Working Through a Minibinder for a 2Fe-2S Ferredoxin-Type Protein

A phenylalanine on a surface helix gives this site its character: a broad, greasy ring that a binder can cover with its own side chains. It belongs to a 2Fe-2S ferredoxin-type domain-containing protein from a Betaproteobacteria bacterium. Proteins of this family typically carry electrons by means of an iron-sulfur cluster held by cysteines. Every structure and every verdict on binding here was computed; nothing was measured in a laboratory.

Target sequence: MGPRHQSGWGLCRLMIKLFFIQPDGAIREAMAQNGQTLLSAAQEAGIEGLVAECGGNCTCATCHCFIEPAHAKEMFEPSEEEEAMLGFTAIPREEHSRLACQIVVEYFMDGLRVYLPERQF

Starting binder: NYWLDLIKNAKSKEELRRIRKIYNKRIVKYVKRQAELGVSKEEIERMQDEYRRFMRRVMYKLQ

Folding the sequences together gives this model.
Amino acid sequence: MGPRHQSGWGLCRLMIKLFFIQPDGAIREAMAQNGQTLLSAAQEAGIEGLVAECGGNCTCATCHCFIEPAHAKEMFEPSEEEEAMLGFTAIPREEHSRLACQIVVEYFMDGLRVYLPERQF
Amino acid sequence: NYWLDLIKNAKSKEELRRIRKIYNKRIVKYVKRQAELGVSKEEIERMQDEYRRFMRRVMYKLQ
């Protein structure tokens, strides 16, 4: 009785697929829930290259990533706190640099490509 | 250097993480304030480079 409704939930339809591109070009997939941070999704998928010992309050620059331009245009701009922190990333920031802990994944981000820097420190 | 002495004398990785957290908070706040006061971009970049060198040392010790 109950399993039929669970299989009909569309759990895969509620998940957002993300692509993390490593410095060597390797592509790692991750699945995220709406409202999850980009950092948390990467950590759950076992993706390396995001050190991130911060508590999600923009207190470290070790979750630096580059967002593909197409999606970056649809995203909220970094806050003043994030902008200040982006000045401290090990690999200098670029136009679409973000801190993964500050990005809340939304449904429109399905298929988002996230490029990881060579190092975080 | 006060911060370098702190990490040299730290007795545990837990203490290093605490020192890093405090350093991070204070330096980022300080540099932001200097930028708001009109300190040159070149001087701001110099402060950011100093931060990078310190964080590299701390993170190396934490590995």

The phenylalanine is the target's F88. Near it lie M85 and G87, the loop residues E53, T59 and A61, and F121 close to the chain's end. The 63-residue binder met this surface with two helices. On helix 2, R17 and R20 formed salt bridges with the target's E53, N24 hydrogen-bonded to the backbone of T59, and V28 and V31 lay against F88. On helix 3, Q48 and Y51 also covered F88, R52 hydrogen-bonded to the backbone of G87 and T89, R56 sat near the like-charged R119, and M59 rested on F121.

Each mutant below was compared with the parent, the best design up to that point. Try to guess each result from the swaps alone.

1. The first mutant carried R20K/R56M. In comparison to the parent, it was predicted to show a loss of affinity for the target. R20 had paired with the target's E53, while R56 had sat close to the positive R119. The model gave no dependable placement for either new side chain. Lysine keeps the positive charge and methionine removes a like-charge clash, so simple charge counting does not explain the result. The parent stayed as it was.

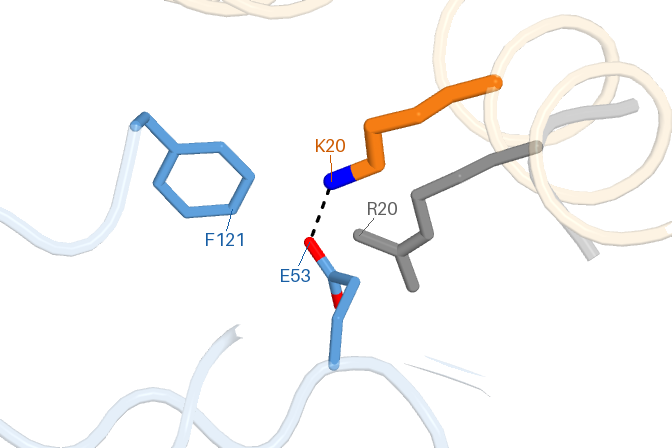
Close-up of the R20K swap near the target's E53 and F121, with the old side chain in gray, the new one in orange and the target's residues in blue. Here and below, any dashes link polar atoms that lie close in one sampled model; the description keeps to bonds found in a majority of the models.

2. The next mutant combined R17L/Q48R/Y51L. If you made these swaps in this binder, predicted binding went down. R17 had held a salt bridge with the target's E53, and Q48 and Y51 had covered F88. The new contacts could not be read with confidence. One likely cost was at position 17, since uncharged leucine cannot form a salt bridge. None of the three swaps was kept.

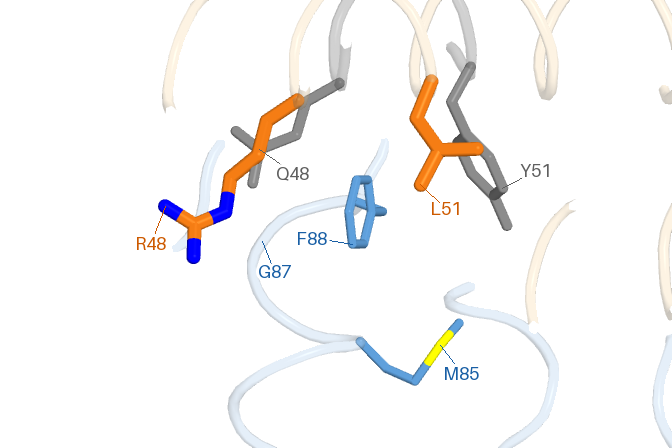
Close-up of Q48R and Y51L beside the target's M85, G87 and F88.

3. This mutant brought together R20I/Y51N/Q63E. Adding these swaps was expected to make binding weaker. R20 had paired with the target's E53, Y51 had lain on F88, and Q63, at the tail of the binder, had only grazed F121. The modelled pose was again too uncertain to trace what replaced them. Asparagine is small and polar, so it was probably a poor stand-in for an aromatic ring against F88. The parent was retained.

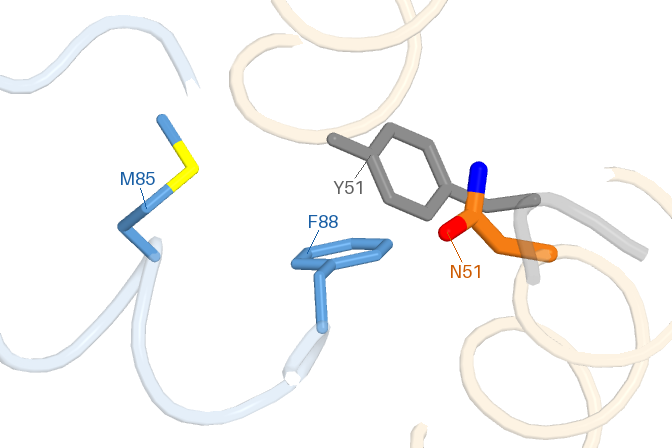
Close-up of the Y51N swap beside the target's M85 and F88.

4. Here the swaps were N24S/Y30E/Q48R/M55I. The predicted affinity they conferred far exceeded that of the parent. R48 still covered the target's G87 and F88, and now also hydrogen-bonded to the backbone of G87. Arginine's long, charged side chain may suit that double role. Elsewhere, S24 kept only a glancing touch on T59, I55 brushed F121, E30 faced no steady partner, and the unchanged R20 gained a hydrogen bond to the backbone of T59. The four swaps came together, so none can claim the credit. All four were carried forward.

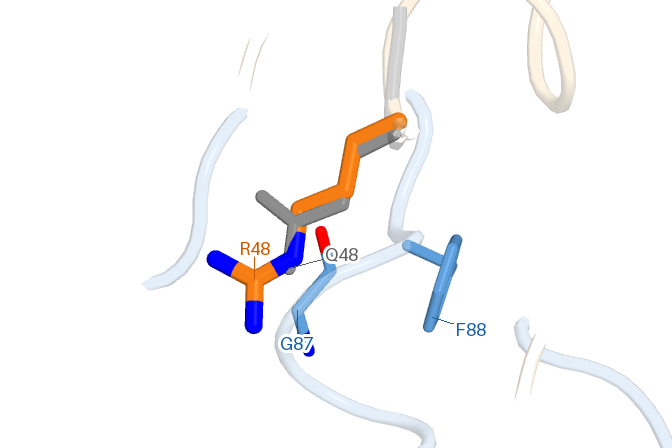
Close-up of the Q48R swap beside the target's G87 and F88.

5. The new parent then received R20S/M59I. With these swaps in place, the binder appeared, by prediction, to outbind the parent. S20 gave up the salt bridge with the target's E53 but kept a hydrogen bond to it. I59 held on to E53 and F121 and added V51, perhaps because its nonpolar side chain suits that valine. Around them, K21 settled on T59, Y51 hydrogen-bonded to the backbone of A61, and I55 moved onto E53. Both swaps joined the parent, though their separate shares are unknown.

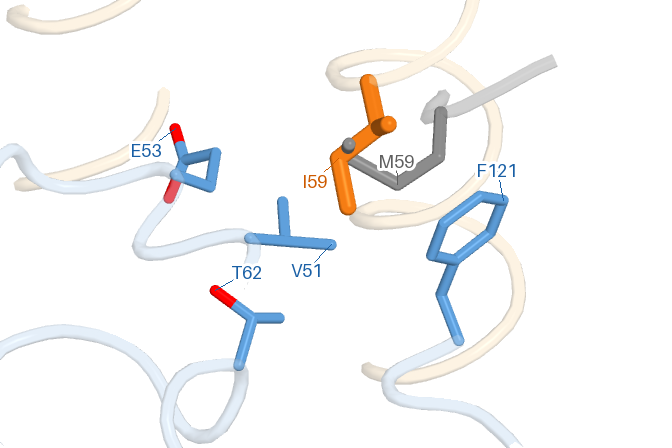
Close-up of the M59I swap among the target's V51, E53, T62 and F121.

6. This mutant paired S24F/R48Y. With them, the predicted association of the binder with the target seemed to deteriorate badly. In the parent, S24 hydrogen-bonded to the backbone of the target's T59, and R48 did the same at G87 while covering F88. The model could not place either aromatic replacement reliably. Phenylalanine's side chain cannot form a hydrogen bond like the one serine made, which may be part of the loss. Both swaps were dropped.

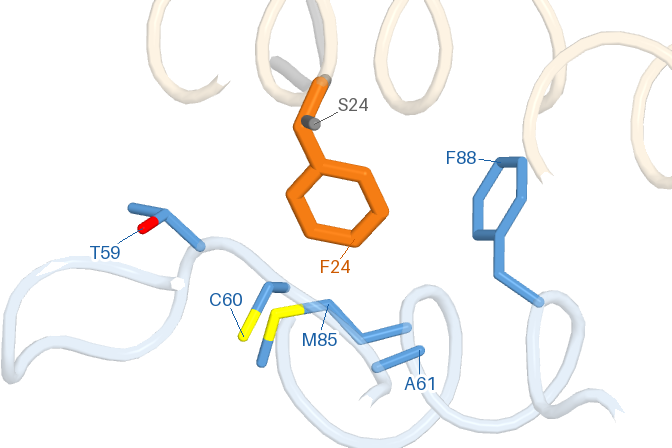
Close-up of the S24F swap near the target's T59, C60, A61, M85 and F88.

7. Next came S20R/R48Q/I55M. In comparison to the parent, this mutant was predicted to show a loss of affinity. That is instructive, because R20 looked busy: it restored the salt bridge with the target's E53, touched C54 and hydrogen-bonded to T59. Q48 kept its partners, G87 and F88, and L62 gained E53. But M55 merely grazed E53 and T62, Y51 lost its hydrogen bond to A61, V58 left E53, and I59 left V51. Those scattered losses may have outweighed the gains. The parent did not change.

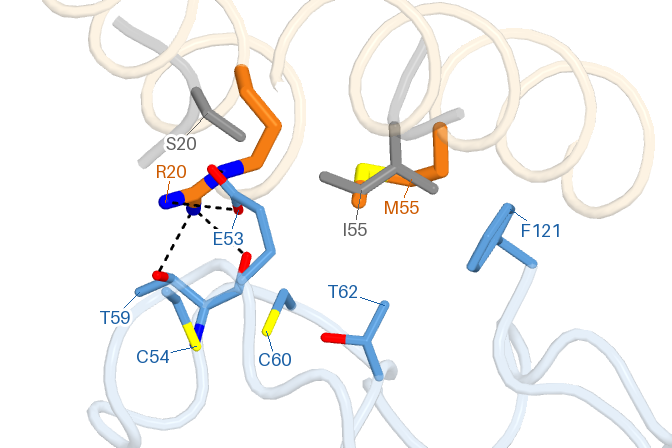
Close-up of S20R and I55M around the target's E53, C54, T59, C60, T62 and F121.

8. The swaps here were K21T/R52G. If you made them, predicted binding went down sharply. T21 still rested on the target's T59, so the clearer change was at position 52, where R52's hydrogen bonds to the backbone of G87 and T89 vanished. Glycine has no side chain with which to make them, a likely reason for the drop. R48 picked up a bond to T89's backbone and Y51 reached M85, without rescuing the prediction. Neither swap was kept.

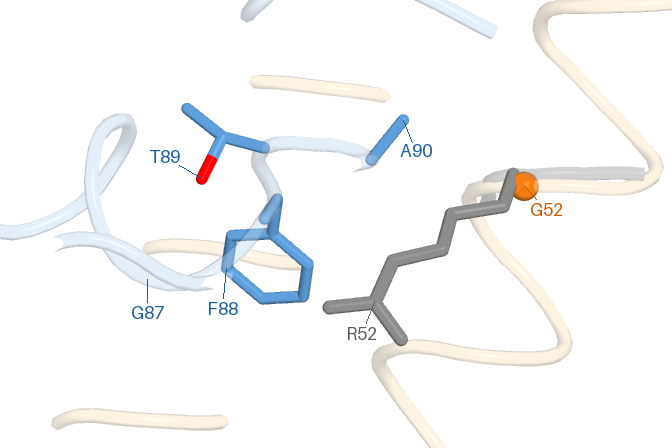
Close-up of the R52G swap near the target's G87, F88, T89 and A90.

9. This mutant held R48V/R56N/I59M. Adding these swaps was expected to make binding much weaker. R48 had bonded to the backbone of the target's G87 and covered F88, R56 had touched F121 near the like-charged R119, and I59 had spanned V51, E53 and F121. The new arrangement was not modelled with confidence. Valine's nonpolar side chain cannot hydrogen-bond to G87, which probably hurt. The parent stood.

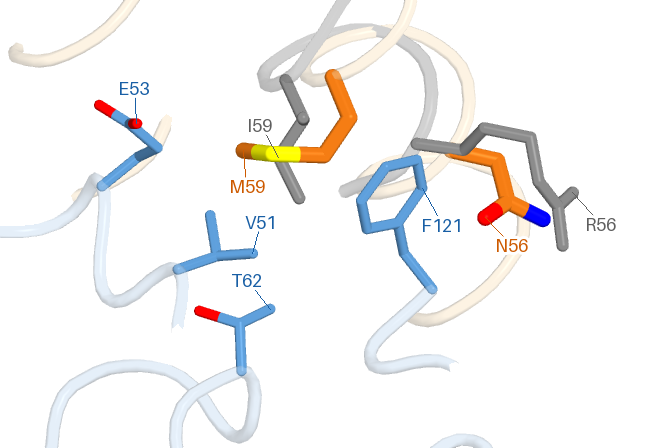
Close-up of I59M and R56N around the target's V51, E53, T62 and F121.

10. Two mild-looking swaps followed, R52K/I59V. The affinity they conferred was predicted to trail far behind the parent's. R52 had served the backbone of the target's G87 and T89, and I59 had filled the space between V51, E53 and F121. No trustworthy placement emerged for either replacement. Lysine keeps the positive charge, so charge loss is not the answer; valine is smaller than isoleucine and may have filled less space. Both were discarded.

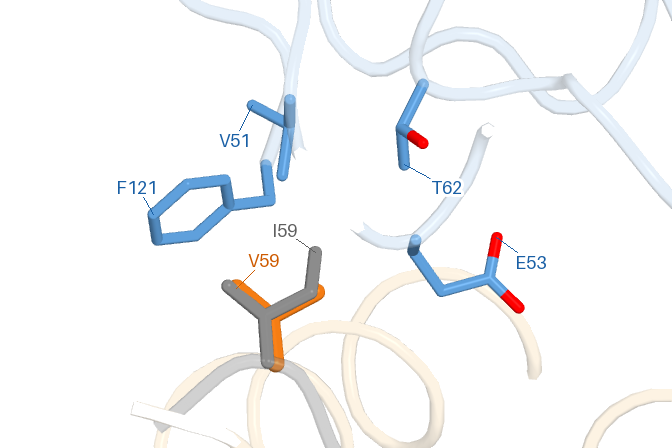
Close-up of the I59V swap among the target's V51, E53, T62 and F121.

11. This mutant carried I27R/Y60I. With these swaps in place, the binder appeared, by prediction, to underperform the parent by a wide margin. I27 had lain against the target's F88, and R27 only skimmed it; Y60 had covered F121, and I60 found no steady partner. V28 gained A84, but Y51 lost A61 and V58 lost E53. Putting a charge where a nonpolar side chain had met F88 was plausibly costly. The parent was unchanged.

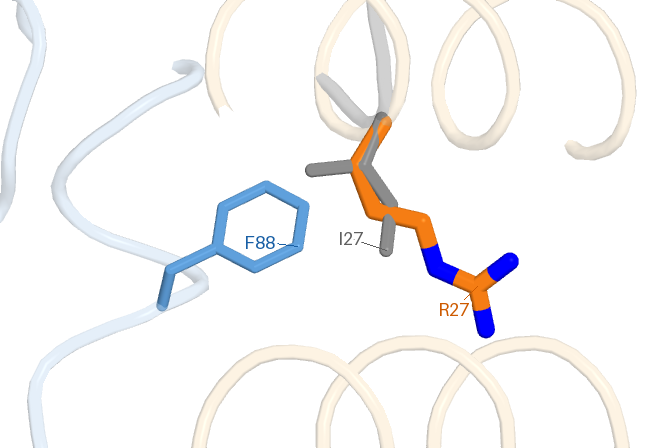
Close-up of the I27R swap beside the target's F88.

12. Four swaps came together in S24Q/K41E/I55M/I59M. With them, predicted association with the target seemed to deteriorate severely. M55 still met the target's E53, and M59 still met V51, E53 and F121. Q24 bonded to E53 and touched C60, while position 41 faced no target residue before or after. Meanwhile S20 lost its bond to E53, K21 left T59, and R48 lost the backbone of G87. Those missing polar contacts may explain the fall better than the methionines' own contacts do. Nothing was kept.

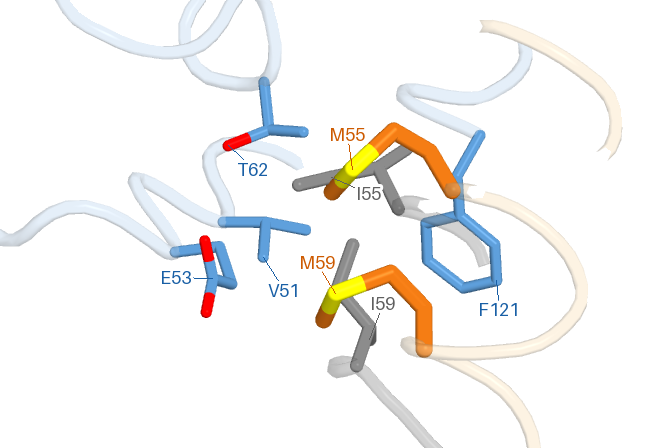
Close-up of I59M and I55M among the target's V51, E53, T62 and F121.

13. The mutant K25R/V31I/Y51F/V58L came next. In comparison to the parent, it was predicted to show a large loss of affinity. F51 still covered the target's F88 and reached C60 and M85, but the hydrogen bond to A61's backbone was gone; phenylalanine lacks tyrosine's hydroxyl, a likely contributor. R25 let go of T59, I31 stayed on F88, and L58 traded E53 for a glancing touch on C54. R17 gained E53's backbone and C54, and I55 shifted from E53 to C60, while S20 and R48 lost their hydrogen bonds. All four swaps were dropped.

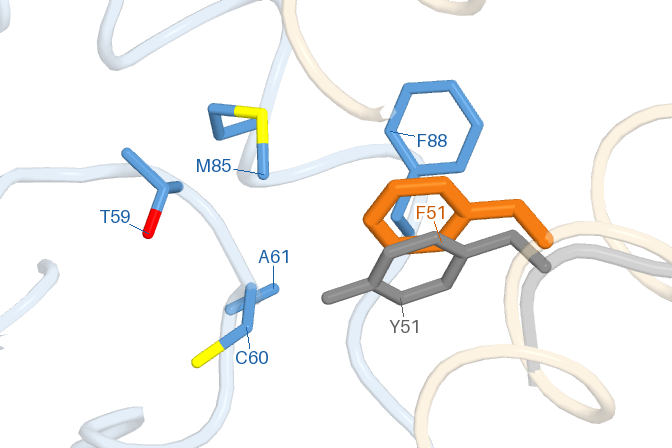
Close-up of the Y51F swap near the target's T59, C60, A61, M85 and F88.

14. This mutant combined L4F/R46A/R57I. If you made these swaps, predicted binding went up. None of the three positions touched the target before or after. The only recorded change at the interface was V28 reaching the target's A84, too little to explain the gain. All three swaps entered the parent, with no way to separate their effects.

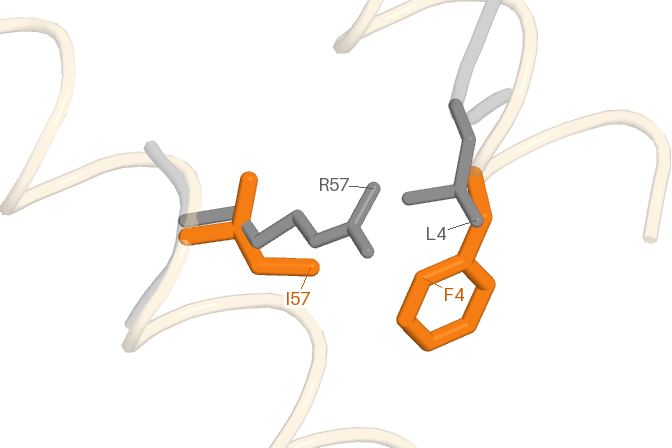
Close-up of L4F and R57I on the binder, with no target residue near enough to be drawn.

15. To this parent were added I59L/L62F. They were expected to make binding much weaker. L59 kept all three partners, the target's V51, E53 and F121, while F62 lost the slight touch L62 had on E53. S24 regained the backbone of T59, and V28 lost A84. These small shifts do not account for so large a drop. The parent held.

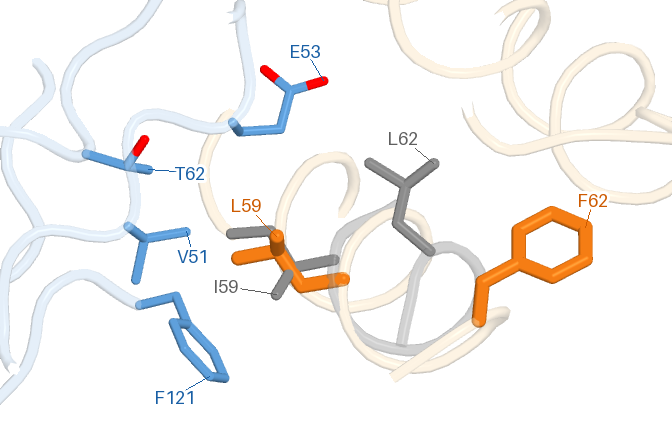
Close-up of I59L and L62F around the target's V51, E53, T62 and F121.

16. The swaps were R48K/Y51E/I59Q/L62Q. The affinity they conferred was predicted to trail far behind the parent's. They altered side chains that had met the target's G87 and F88, A61, and the patch of V51, E53 and F121. The resulting pose was too doubtful to interpret contact by contact. Glutamate in place of Y51 would set a negative charge against F88's nonpolar ring, a probable handicap. None was adopted.

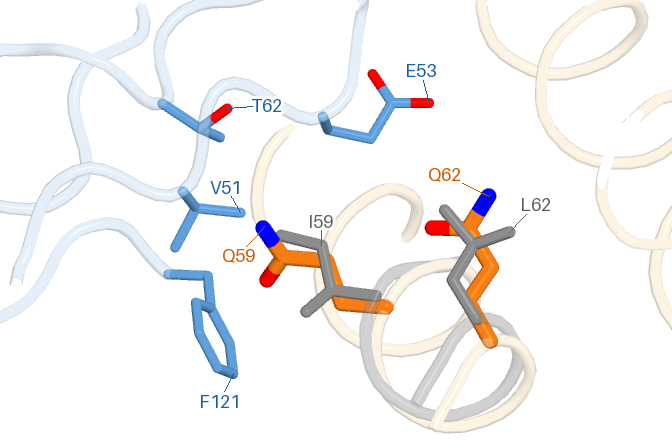
Close-up of I59Q and L62Q, laid onto the earlier design's pose, near the target's V51, E53, T62 and F121.

17. This mutant carried V28I/R48A/R52W. With these swaps in place, the binder appeared, by prediction, to underperform the parent heavily. V28 had nestled on the target's A84, M85 and F88, while R48 and R52 had bonded to the backbone of G87, R52 reaching T89 as well. Their replacements had no dependable pose. Alanine's side chain cannot hydrogen-bond, so the G87 contact was probably lost. The parent remained.

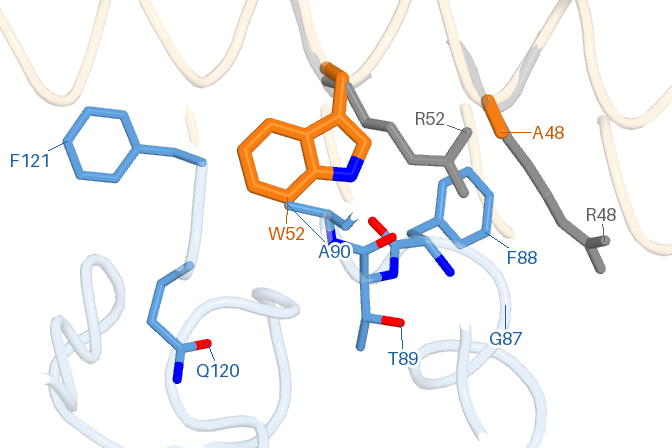
Close-up of R52W and R48A, laid onto the earlier design's pose, near the target's G87, F88, T89, A90, Q120 and F121.

18. Here the swaps were K21R/K25R/I55D. With them, predicted association with the target seemed to deteriorate greatly. Both lysines had rested on the target's T59, and I55 on E53. The model was unsure where the new side chains went. Arginine preserves lysine's charge, but aspartate places a negative charge near the negative E53, where repulsion is likely. The swaps were set aside.

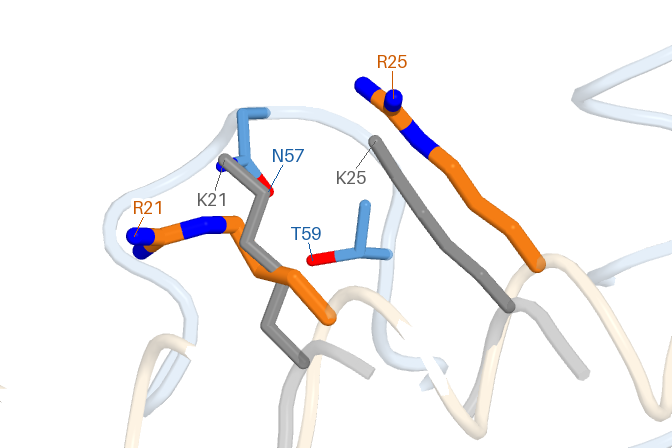
Close-up of K21R and K25R near the target's N57 and T59.

19. This mutant joined R52Y/I55V/I59W. In comparison to the parent, it was predicted to show a large loss of affinity. R52 had bonded to the backbone of the target's G87 and T89, I55 had touched E53, and I59 had met V51, E53 and F121. No confident set of new contacts emerged. Tryptophan is far bulkier than isoleucine and may not have fitted the space I59 filled. The parent was kept.

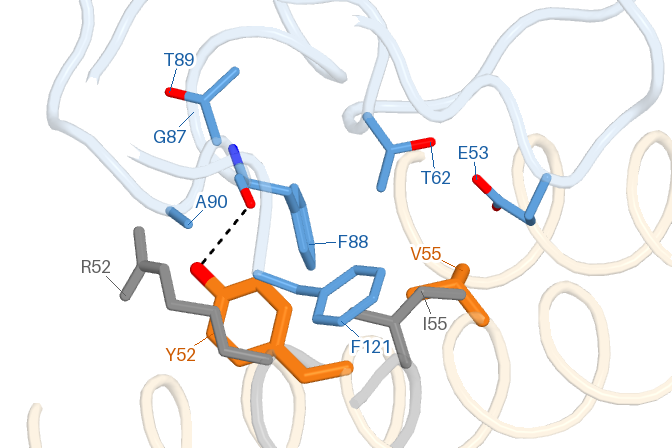
Close-up of R52Y and I55V near the target's E53, T62, G87, F88, T89, A90 and F121.

The best design overall was therefore the parent set by L4F/R46A/R57I, on top of N24S/Y30E/Q48R/M55I and R20S/M59I. It was predicted to bind far better than the starting binder.

Final binder: NYWFDLIKNAKSKEELRRISKIYSKRIVKEVKRQAELGVSKEEIEAMRDEYRRFIRIVIYKLQ

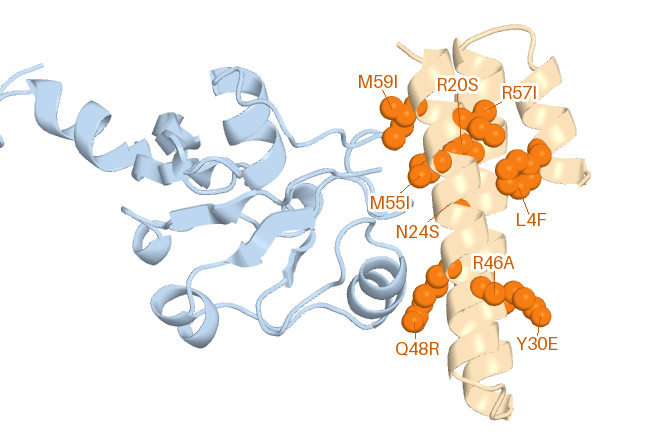
The whole final complex, with the target in pale blue, the binder in pale orange, and the side chains that differ from the start as orange spheres.

What does this target want from a binder? Around its F88, the predictions favored nonpolar side chains at 27, 28 and 31 of the binder, with tyrosine at 51, which also reached A61's backbone. Leucine, asparagine, phenylalanine and glutamate at 51 all appeared in weaker mutants. Arginine at 52 served the backbone of G87 and T89, and every replacement tried, even lysine, came with a large predicted loss. Arginine at 48 was also favored, though glutamine kept the same contacts.

Toward the target's V51, E53 and F121, isoleucine at 59 was the best choice found; methionine, valine, leucine, glutamine and tryptophan all came in losing combinations. Isoleucine at 55 suited E53's edge, while an acid there looks unwise. A small serine at 20 could bond to E53, and restoring arginine added contacts without a predicted gain. Lysines at 21 and 25 rested on T59.

The predictions advise against charge at 27, against losing hydrogen-bonding side chains at 48 and 52, and against judging a swap by its own contacts alone. Most swaps were tested in groups, so these are leanings, not proofs, and the benefit of the distant swaps at 4, 46 and 57 remains unexplained.